The target was a DUF6884 domain-containing protein from Herbaspirillum huttiense.

Target sequence: MKVALIACCGAKLSGPAPAHQLYQSALFKKSRQYAETFCDEFAILSAKHGLVLADQLIDPYDVTLTEMTAAGRREWAGLVMAQLMDRWPLYREPVHFVFLAGANYRDNLMRMLFAAKETISTASVPVEVSVPMQGMAIGHQLQWLGQQIKLCPSPRSLLA

Starting antibody Fv, numbered sequentially along each chain: VH: EVQLVESGGGLVQPGGSLRLSCATSGFTFSDYGMSWVRQPPGKALEWLGFIIENFGILTTEYSASVKGRFSISRDNSQSILYLQMNTLRAEDSATYYCARSEKDEHDFDYWGQGTSVTVSS VL: DIVMTQSPSSLAVSAGEKVTMSCKSSQSLYDEEEDYDNLAWYQQKPGQSPKLLIYWASKRYSGVPDRFTGSGSGTDFTLTINGVQAEDLAVYYCKQSYSSPTFGGGTKLELK

Modelled complex:
């Protein structure tokens, strides 16, 4: 099971929408298309709503983790980690999380996932984590996503 | 107090190799991205590349001018950044700086004092 | 690569005067995700390493005096020093971080 975790804080629709439609930035659209091409599922890491499934109806918001304290980001990550474990219980099947998210959304979750991986990896169910755009500036992220999508133009529909 | 101290510079012949070190202190080294930046005498700054490591996932990027000839590495246990320079050319003569940034960012908030590299016959 | 063009290459002013210098990029540096421009300004005094002055085009780095102001957006950026002091004698570099970082050629500030 390969799950993309997308965090984008750019432009949103002005009213409620399913999460996969709410975000309007080029980065989100390319990240979603990448997830539809290379992953089995995706979800959104929302500063306000936590872990948000693609079809979940949510209101637009103006909160970002960039504006939070380090303690606030850790608290947010703890809540999201519980949501991840509820949706994709690590002891039931192998899971590979693909982070399409910046450090403020990603790093505390990765710390918690790696701690859980040490515990669960002594069981028979592996957990993998990748960060394909780690260290890339926004312009490189957009270029890289576009190149990856062109190399494999057969997107899967990840929506029910 | 955040400190970055470069060392290992010197005189080298064209085609030679040199390894620079950047000793760091006053911050949690593994929490930051690290870059090398050079400045030829009397000329502008040139970014050379960076290295970031996050939970064992290592990423490097190099400028076109040094890709394939230079290699960046880090030792998080000793808080040391390295630049291995191979196949040196006269145009590589410069002061070499290490610089710190937040992960996934390239705004360099702390710089070392620099170490001088001269490539000449 | 994104080309950064600074002007003028040098200028001389009297202490207390207002100085402006220009930085232009070959493409937009605007990050629509974070709603800021990926443009920074660095100061390099004679014989010293560079120091960060301004990031996100207009945000002063910690400890930078209020006389330093960054402005502009997209492809056109300005550094302003309101009331130049003797210690401001330096070369000023802009740098983009929208993609692989590149620096401008610098503007050398001299006092008359």
């Amino acid at each position: 099971m390969k799950v993309a975790l997308i965090a984008c804080c750019g432009a949103k629709l002005s009213g409620p929408a399913p999460a996969h439609q709410l975000y309007q930035s080029a980065l989100f659209k390319k990240s979603r298309q990448y997830a539809e091409t290379f992953c089995d599922e995706f979800a959104i890491l929302s500063a306000k709503h936590g872990l948000v499934l693609a079809d979940q109806l949510i209101d637009p918001y103006d909160v970002t983790l960039t504006e939070m304290t380090a303690a606030g980001r850790r608290e947010w990550a703890g809540l999201v980690m519980a949501q991840l474990m509820d949706r994709w219980p690590l002891y039931r099947e192998p899971v590979h999380f693909v982070f399409l998210a910046g450090a403020n959304y990603r790093d505390n979750l990765m710390r918690m996932l790696f701690a859980a991986k040490e515990t669960i990896s002594t069981a028979s169910v592996p957990v993998e984590v990748s960060v394909p755009m780690q260290g890339m500036a926004i312009g490189h992220q957009l270029q890289w996503l576009g190149q990856q999508i062109k190399l494999c133009p057969s997107p899967r529909s990840l929506l029910a | 107090e955040v400190q970055l101290v470069e060392s290992g510079g010197g005189l080298v012949q064209p085609g030679g190799s040199l390894r620079l070190s950047c000793a760091t202190s006053g911050f949690t080294f593994s929490d930051y991205g690290m870059s090398w930046v050079r400045q030829p005498p009397g000329k502008a700054l040139e970014w050379l590349g960076f290295i970031i490591e996050n939970f064992g996932i290592l990423t490097t990027e190099y400028s076109a001018s040094v890709k394939g000839r230079f290699s960046i590495s880090r030792d998080n246990s000793q808080s040391i950044l390295y630049l291995q320079m191979n196949t040196l050319r006269a145009e590589d003569s410069a002061t070499y700086y290490c610089a710190r940034s937040e992960k996934d960012e390239h705004d360099f908030d702390y710089w070392g004092q620099g170490t001088s590299v001269t490539v000449s016959s | 690569d994104i080309v950064m063009t600074q002007s003028p290459s040098s200028l001389a002013v009297s202490a207390g005067e207002k100085v402006t210098m220009s930085c232009k990029s070959s493409q937009s540096l605007y990050d629509e995700e974070e709603d800021y421009d990926n443009l920074a300004w660095y100061q390099q005094k004679p014989g010293q390493s560079p120091k960060l002055l301004i990031y996100w085009a207009s945000k002063r780095y910690s400890g930078v005096p209020d006389r330093f102001t960054g402005s502009g957006s997209g492809t056109d950026f300005t550094l302003t020093i309101n009331g130049v002091q003797a210690e401001d004698l330096a070369v000023y570099y802009c740098k983009q971080s929208y993609s692989s970082p590149t620096f401008g050629g610098g503007t050398k500030l001299e006092l008359k």

All structures and binding changes here were computed by a prediction model, not measured in the lab.

## Round 1: light-chain D31N

Light-chain D31N left predicted affinity about the same, so the starting design remained the parent. Both side chains rested against target I138 from CDR-L1, suggesting that this contact did not need the negative charge.

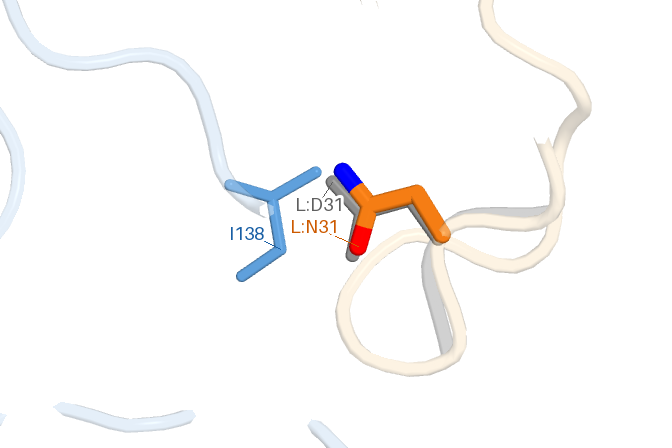
Light-chain D31N beside target I138, with the old side chain gray, the new one orange and target residues blue. Here and below, any dashes link polar atoms that lie close in one sampled model; the text counts only contacts that most of the models share.

## Round 2: CDR-H2 and CDR-L3

Heavy-chain I52N+N54I+F55D with light-chain Y98F made predicted binding far weaker and was discarded. In the parent, heavy-chain I52 lay against target Q134, heavy-chain N54 hydrogen-bonded to target D107, and heavy-chain F55 covered the target's helical M110, R111 and F114. Light-chain Y98 met target I138 and G139.

The variant could not be placed reliably. Aspartate would be a poor substitute for a ring on a largely hydrophobic patch, though its effect was not isolated.

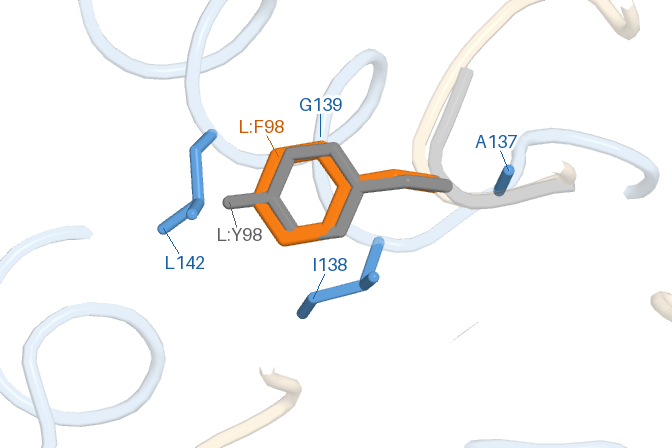
Light-chain Y98F near target A137, I138, G139 and L142.

## Round 3: CDR-H2 and CDR-L1

Predicted affinity was lower with heavy-chain I57V+L58G and light-chain D31N+E33P, and the parent stayed. The heavy-chain positions kept their contacts with target Q134, and light-chain N31 still met target I138.

Light-chain E33 had hydrogen-bonded to target S25 and the backbone of target C9 and G10. Proline lay against target L27 and I138 but bonded only to target G10, through its backbone. Neighbouring light-chain E32 also lost its bond to target A26. This thinner network probably explained the drop.

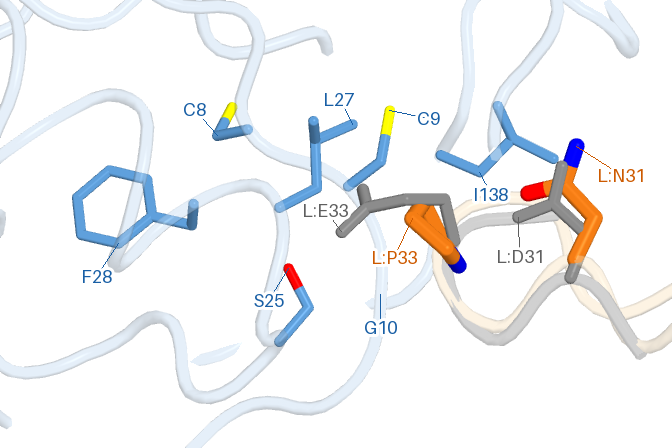
Light-chain D31N+E33P near target C9, G10, S25, L27 and I138.

## Round 4: edits across four loops

Heavy-chain F55D+K103S with light-chain E33F+S100T was expected to hurt badly and was dropped. No trustworthy pose emerged. In the parent, heavy-chain K103 only grazed target D107, and light-chain S100 hydrogen-bonded to target H140. Removing the heavy-chain F55 ring and the light-chain E33 carboxylate seemed the likelier causes, given their more extensive contacts.

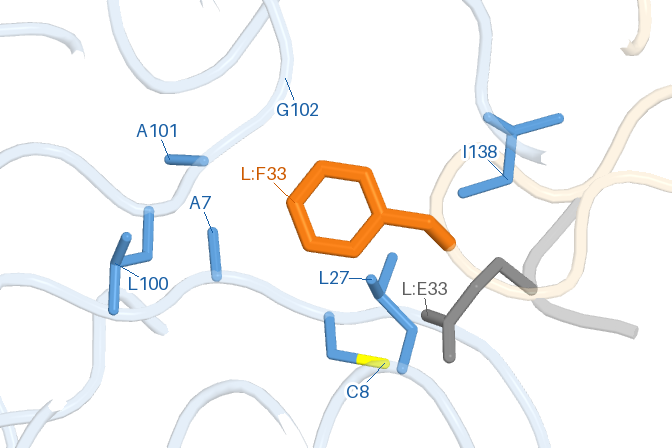
Light-chain E33F near target A7, C8, L27 and A101.

## Round 5: light-chain S97M

Light-chain S97M made no real difference to predicted binding and was not kept. Like serine, methionine at this CDR-L3 position only brushed target A137, so the extra length found no new packing. Heavy-chain framework residue E61 lost its hydrogen bond to target H140, apparently at little cost.

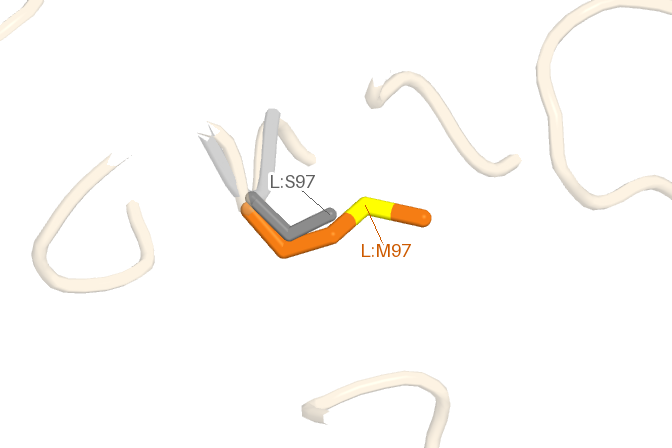
Light-chain S97M, with no target residue close enough to draw.

## Round 6: light-chain E33W

With light-chain E33W alone, predicted affinity was far lower, and the edit was rejected. Tryptophan lay against target A7, L27, L100, A101 and G102, but made none of glutamate's hydrogen bonds to target C9, G10 and S25. A carboxylate can accept bonds from backbone amides and a serine hydroxyl, which an indole cannot replace. Hydrophobic contact apparently did not compensate.

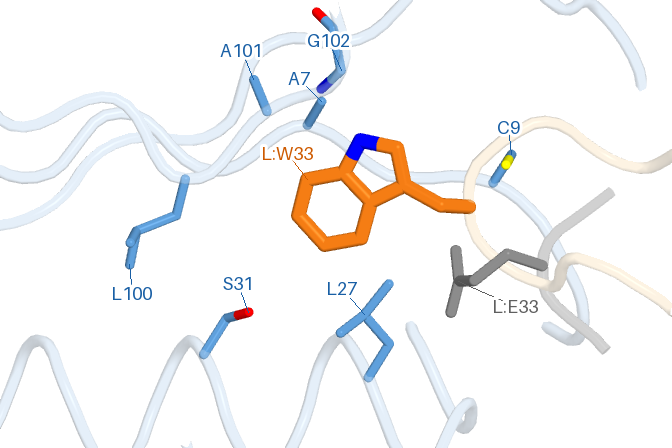
Light-chain E33W among target A7, L27, L100, A101 and G102.

## Round 7: CDR-H2, CDR-H3 and CDR-L1

Heavy-chain F50S+D104Y+H106S with light-chain D31I gave much weaker predicted binding, leaving the parent in place. All the original heavy-chain residues had converged on target G135, F50 by packing and D104 and H106 by hydrogen bonds to its backbone. Heavy-chain D104 had also formed a salt bridge with target R106. Stripping this cluster plausibly did the damage, but there was no dependable pose to check.

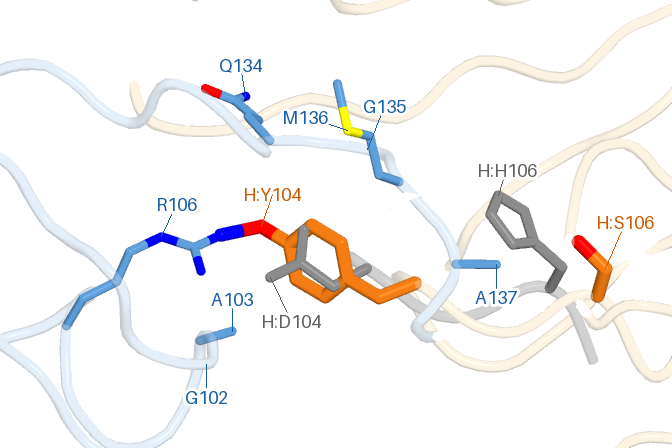
Heavy-chain D104Y+H106S near target A103, R106 and G135.

## Round 8: light-chain S99L

Light-chain S99L raised predicted affinity, and this design became the parent. Serine in CDR-L3 had scarcely reached target A137 and H140, whereas leucine settled against the helical target residues G139 and H140. The larger side chain probably helped by covering surface that serine had left unused.

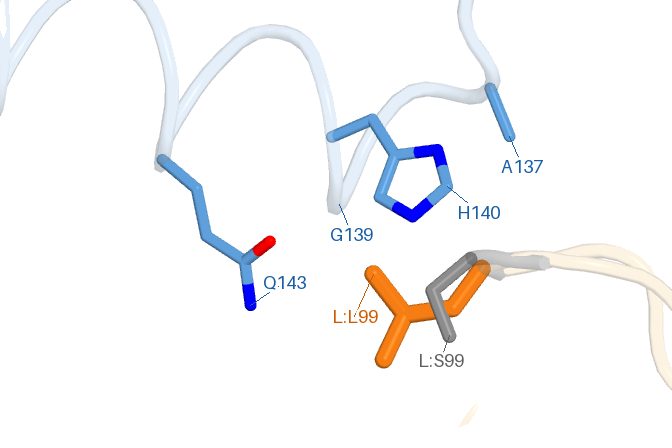
Light-chain S99L beside target A137, G139, H140 and Q143.

## Round 9: CDR-H2, CDR-L1 and CDR-L3

Predicted binding was weaker after heavy-chain F55Y+T59H and light-chain E34L+S97H, so the set was dropped. Heavy-chain Y55 covered the same patch as phenylalanine, and light-chain H97 remained marginal. Heavy-chain H59 still met target Q134, now bonding to its backbone, while light-chain L34 gave up glutamate's hydrogen bond to target T66. Either polar change could have contributed.

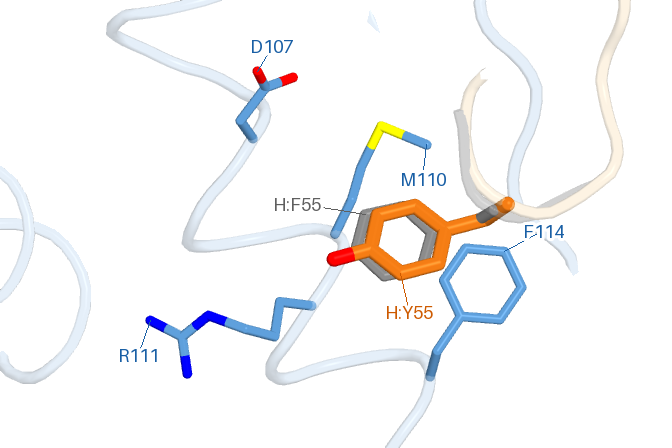
Heavy-chain F55Y beside target D107, M110, R111 and F114.

## Round 10: two heavy-chain loops and CDR-L1

Heavy-chain I57S+T59I+D104S with light-chain D31T lowered predicted affinity sharply and was not carried forward. Heavy-chain positions 57 and 59 lost their hydrogen bonds to target Q134. Heavy-chain S104, short and neutral, held neither target R106 nor G135, and light-chain T31 only skimmed target I138.

Unedited residues suffered too: heavy-chain H106 lost its bond to target G135, and light-chain E33 its bond to target C9. That spread suggested a general loosening of the interface.

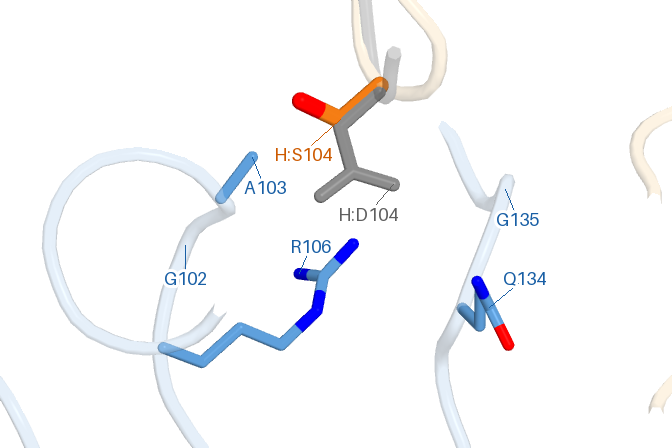
Heavy-chain D104S near target A103, R106, Q134 and G135.

## Round 11: heavy-chain I52V

Predicted binding was essentially unchanged by heavy-chain I52V, and isoleucine stayed. Valine still leaned on target Q134 from CDR-H2, so the extra carbon seemed dispensable. Light-chain E34 lost its bond to target T66 without evident penalty, making that bond a less convincing explanation for round 9.

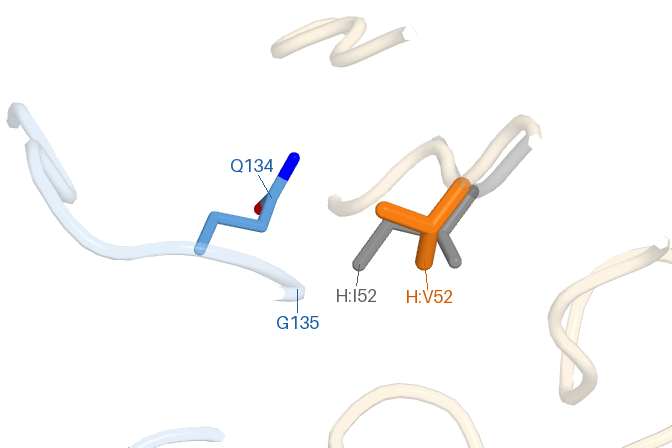
Heavy-chain I52V beside target Q134 and G135.

## Round 12: CDR-H1 and CDR-H2

Heavy-chain G33E+E53D+N54S+F55Y strengthened predicted binding and gave the next parent. Heavy-chain positions 33 and 53 had no consistent target contact before or after. Heavy-chain S54 hydrogen-bonded to target Q134, where asparagine had bonded to target D107, and heavy-chain Y55 kept the aromatic packing.

Elsewhere, heavy-chain K103 gained a salt bridge with target D107, and heavy-chain I57 gained packing against target F114 and V129, while light-chain E32 slipped off target S25. The benefit may have come from a better-seated heavy chain, but no single edit could be credited.

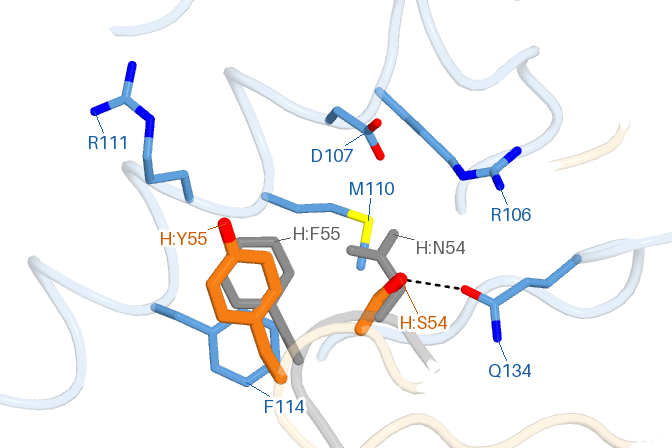
Heavy-chain N54S+F55Y near target D107, M110, R111, F114 and Q134.

## Round 13: light-chain L99T

Light-chain L99T was expected neither to help nor to hurt, so leucine was retained. Threonine preserved the packing against target G139 and H140, although light-chain E33 lost its packing against target C9. A smaller branched side chain apparently reached the helix well enough.

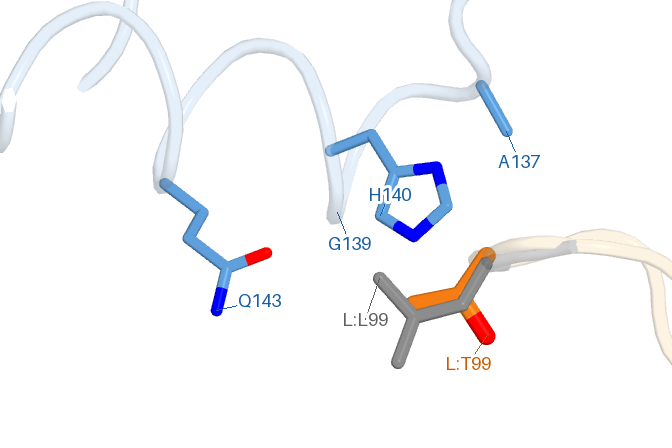
Light-chain L99T beside target A137, G139, H140 and Q143.

## Round 14: one aromatic and three charged positions

Predicted affinity was much lower for heavy-chain Y55W+K103Q+D104Y with light-chain E33L, and the parent stood. The edits removed the charges that paired with target D107 and R106, along with the carboxylate that bonded to target C9, G10 and S25. Those losses were a likely cause. Without a credible pose, the fit of the larger heavy-chain W55 ring could not be judged.

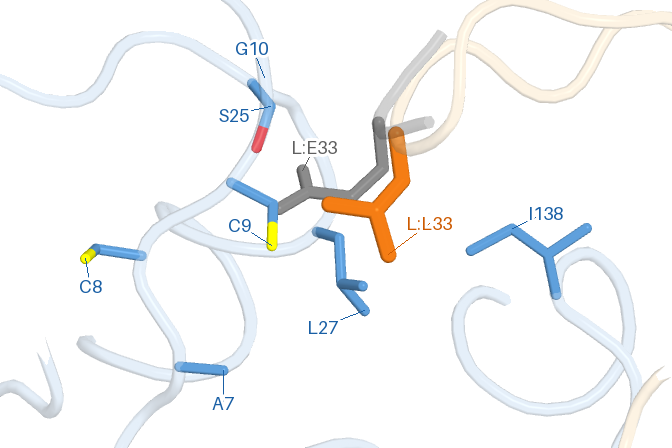
Light-chain E33L near target C8, C9, G10, S25 and L27.

## Round 15: CDR-H2 and two light-chain loops

Heavy-chain Y55E+I57P with light-chain E33L+L99W greatly weakened predicted binding and was discarded. Heavy-chain E55 and P57 made no lasting target contact, heavy-chain I52 and S54 let go of target Q134, and heavy-chain H106 lost its bond to target G135. Light-chain L33 traded hydrogen bonds for packing against target L27, A101 and G102. Light-chain W99 extended its reach to target Q143, seemingly too little to offset these losses.

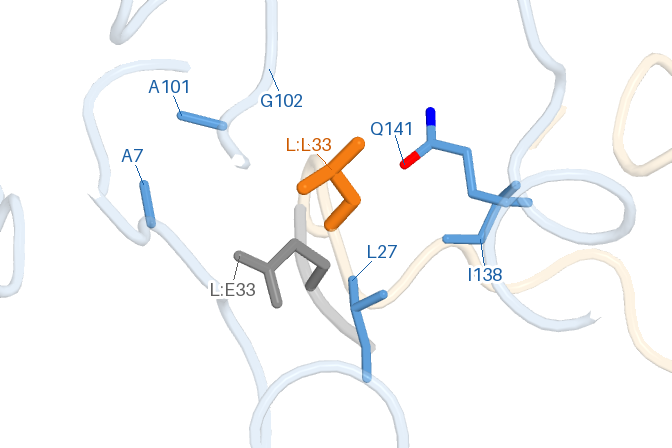
Light-chain E33L near target L27, A101 and G102, with the old binder laid onto the new pose.

## The resulting design

The best design came from round 12. It carried light-chain S99L and heavy-chain G33E+E53D+N54S+F55Y, with higher predicted affinity than the start and a confidently modelled interface.

Final sequence: VH: EVQLVESGGGLVQPGGSLRLSCATSGFTFSDYEMSWVRQPPGKALEWLGFIIDSYGILTTEYSASVKGRFSISRDNSQSILYLQMNTLRAEDSATYYCARSEKDEHDFDYWGQGTSVTVSS VL: DIVMTQSPSSLAVSAGEKVTMSCKSSQSLYDEEEDYDNLAWYQQKPGQSPKLLIYWASKRYSGVPDRFTGSGSGTDFTLTINGVQAEDLAVYYCKQSYLSPTFGGGTKLELK

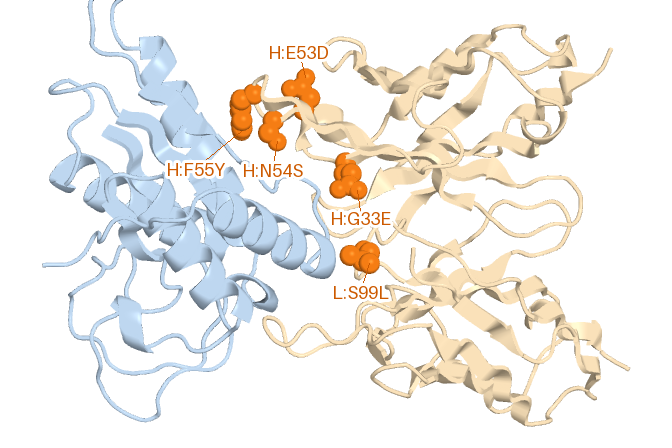
The whole final complex, with the target pale blue, the binder pale orange and side chains that differ from the start as orange spheres.

On the light chain, the predictions favored glutamate at 33, bonding to target C9, G10 and S25, and leucine or threonine at 99 against target G139 and H140. Light-chain Y98 and either aspartate or asparagine at 31 covered target I138.

On the heavy chain, they favored phenylalanine or tyrosine at 55 over target M110, R111 and F114. Heavy-chain K103 and D104 supplied charges opposite target D107 and R106. Around target Q134 and G135, heavy-chain F50 and isoleucine or valine at 52 provided packing, while heavy-chain S54, T59, H106 and the I57 backbone provided hydrogen bonds.

The clearest thing to avoid was a hydrophobic replacement for light-chain E33: every design carrying one had weaker predicted binding, though only tryptophan was tested alone. The predictions also disfavored an acid at heavy-chain 55 and the loss of heavy-chain D104, but that evidence came entirely from combined edits.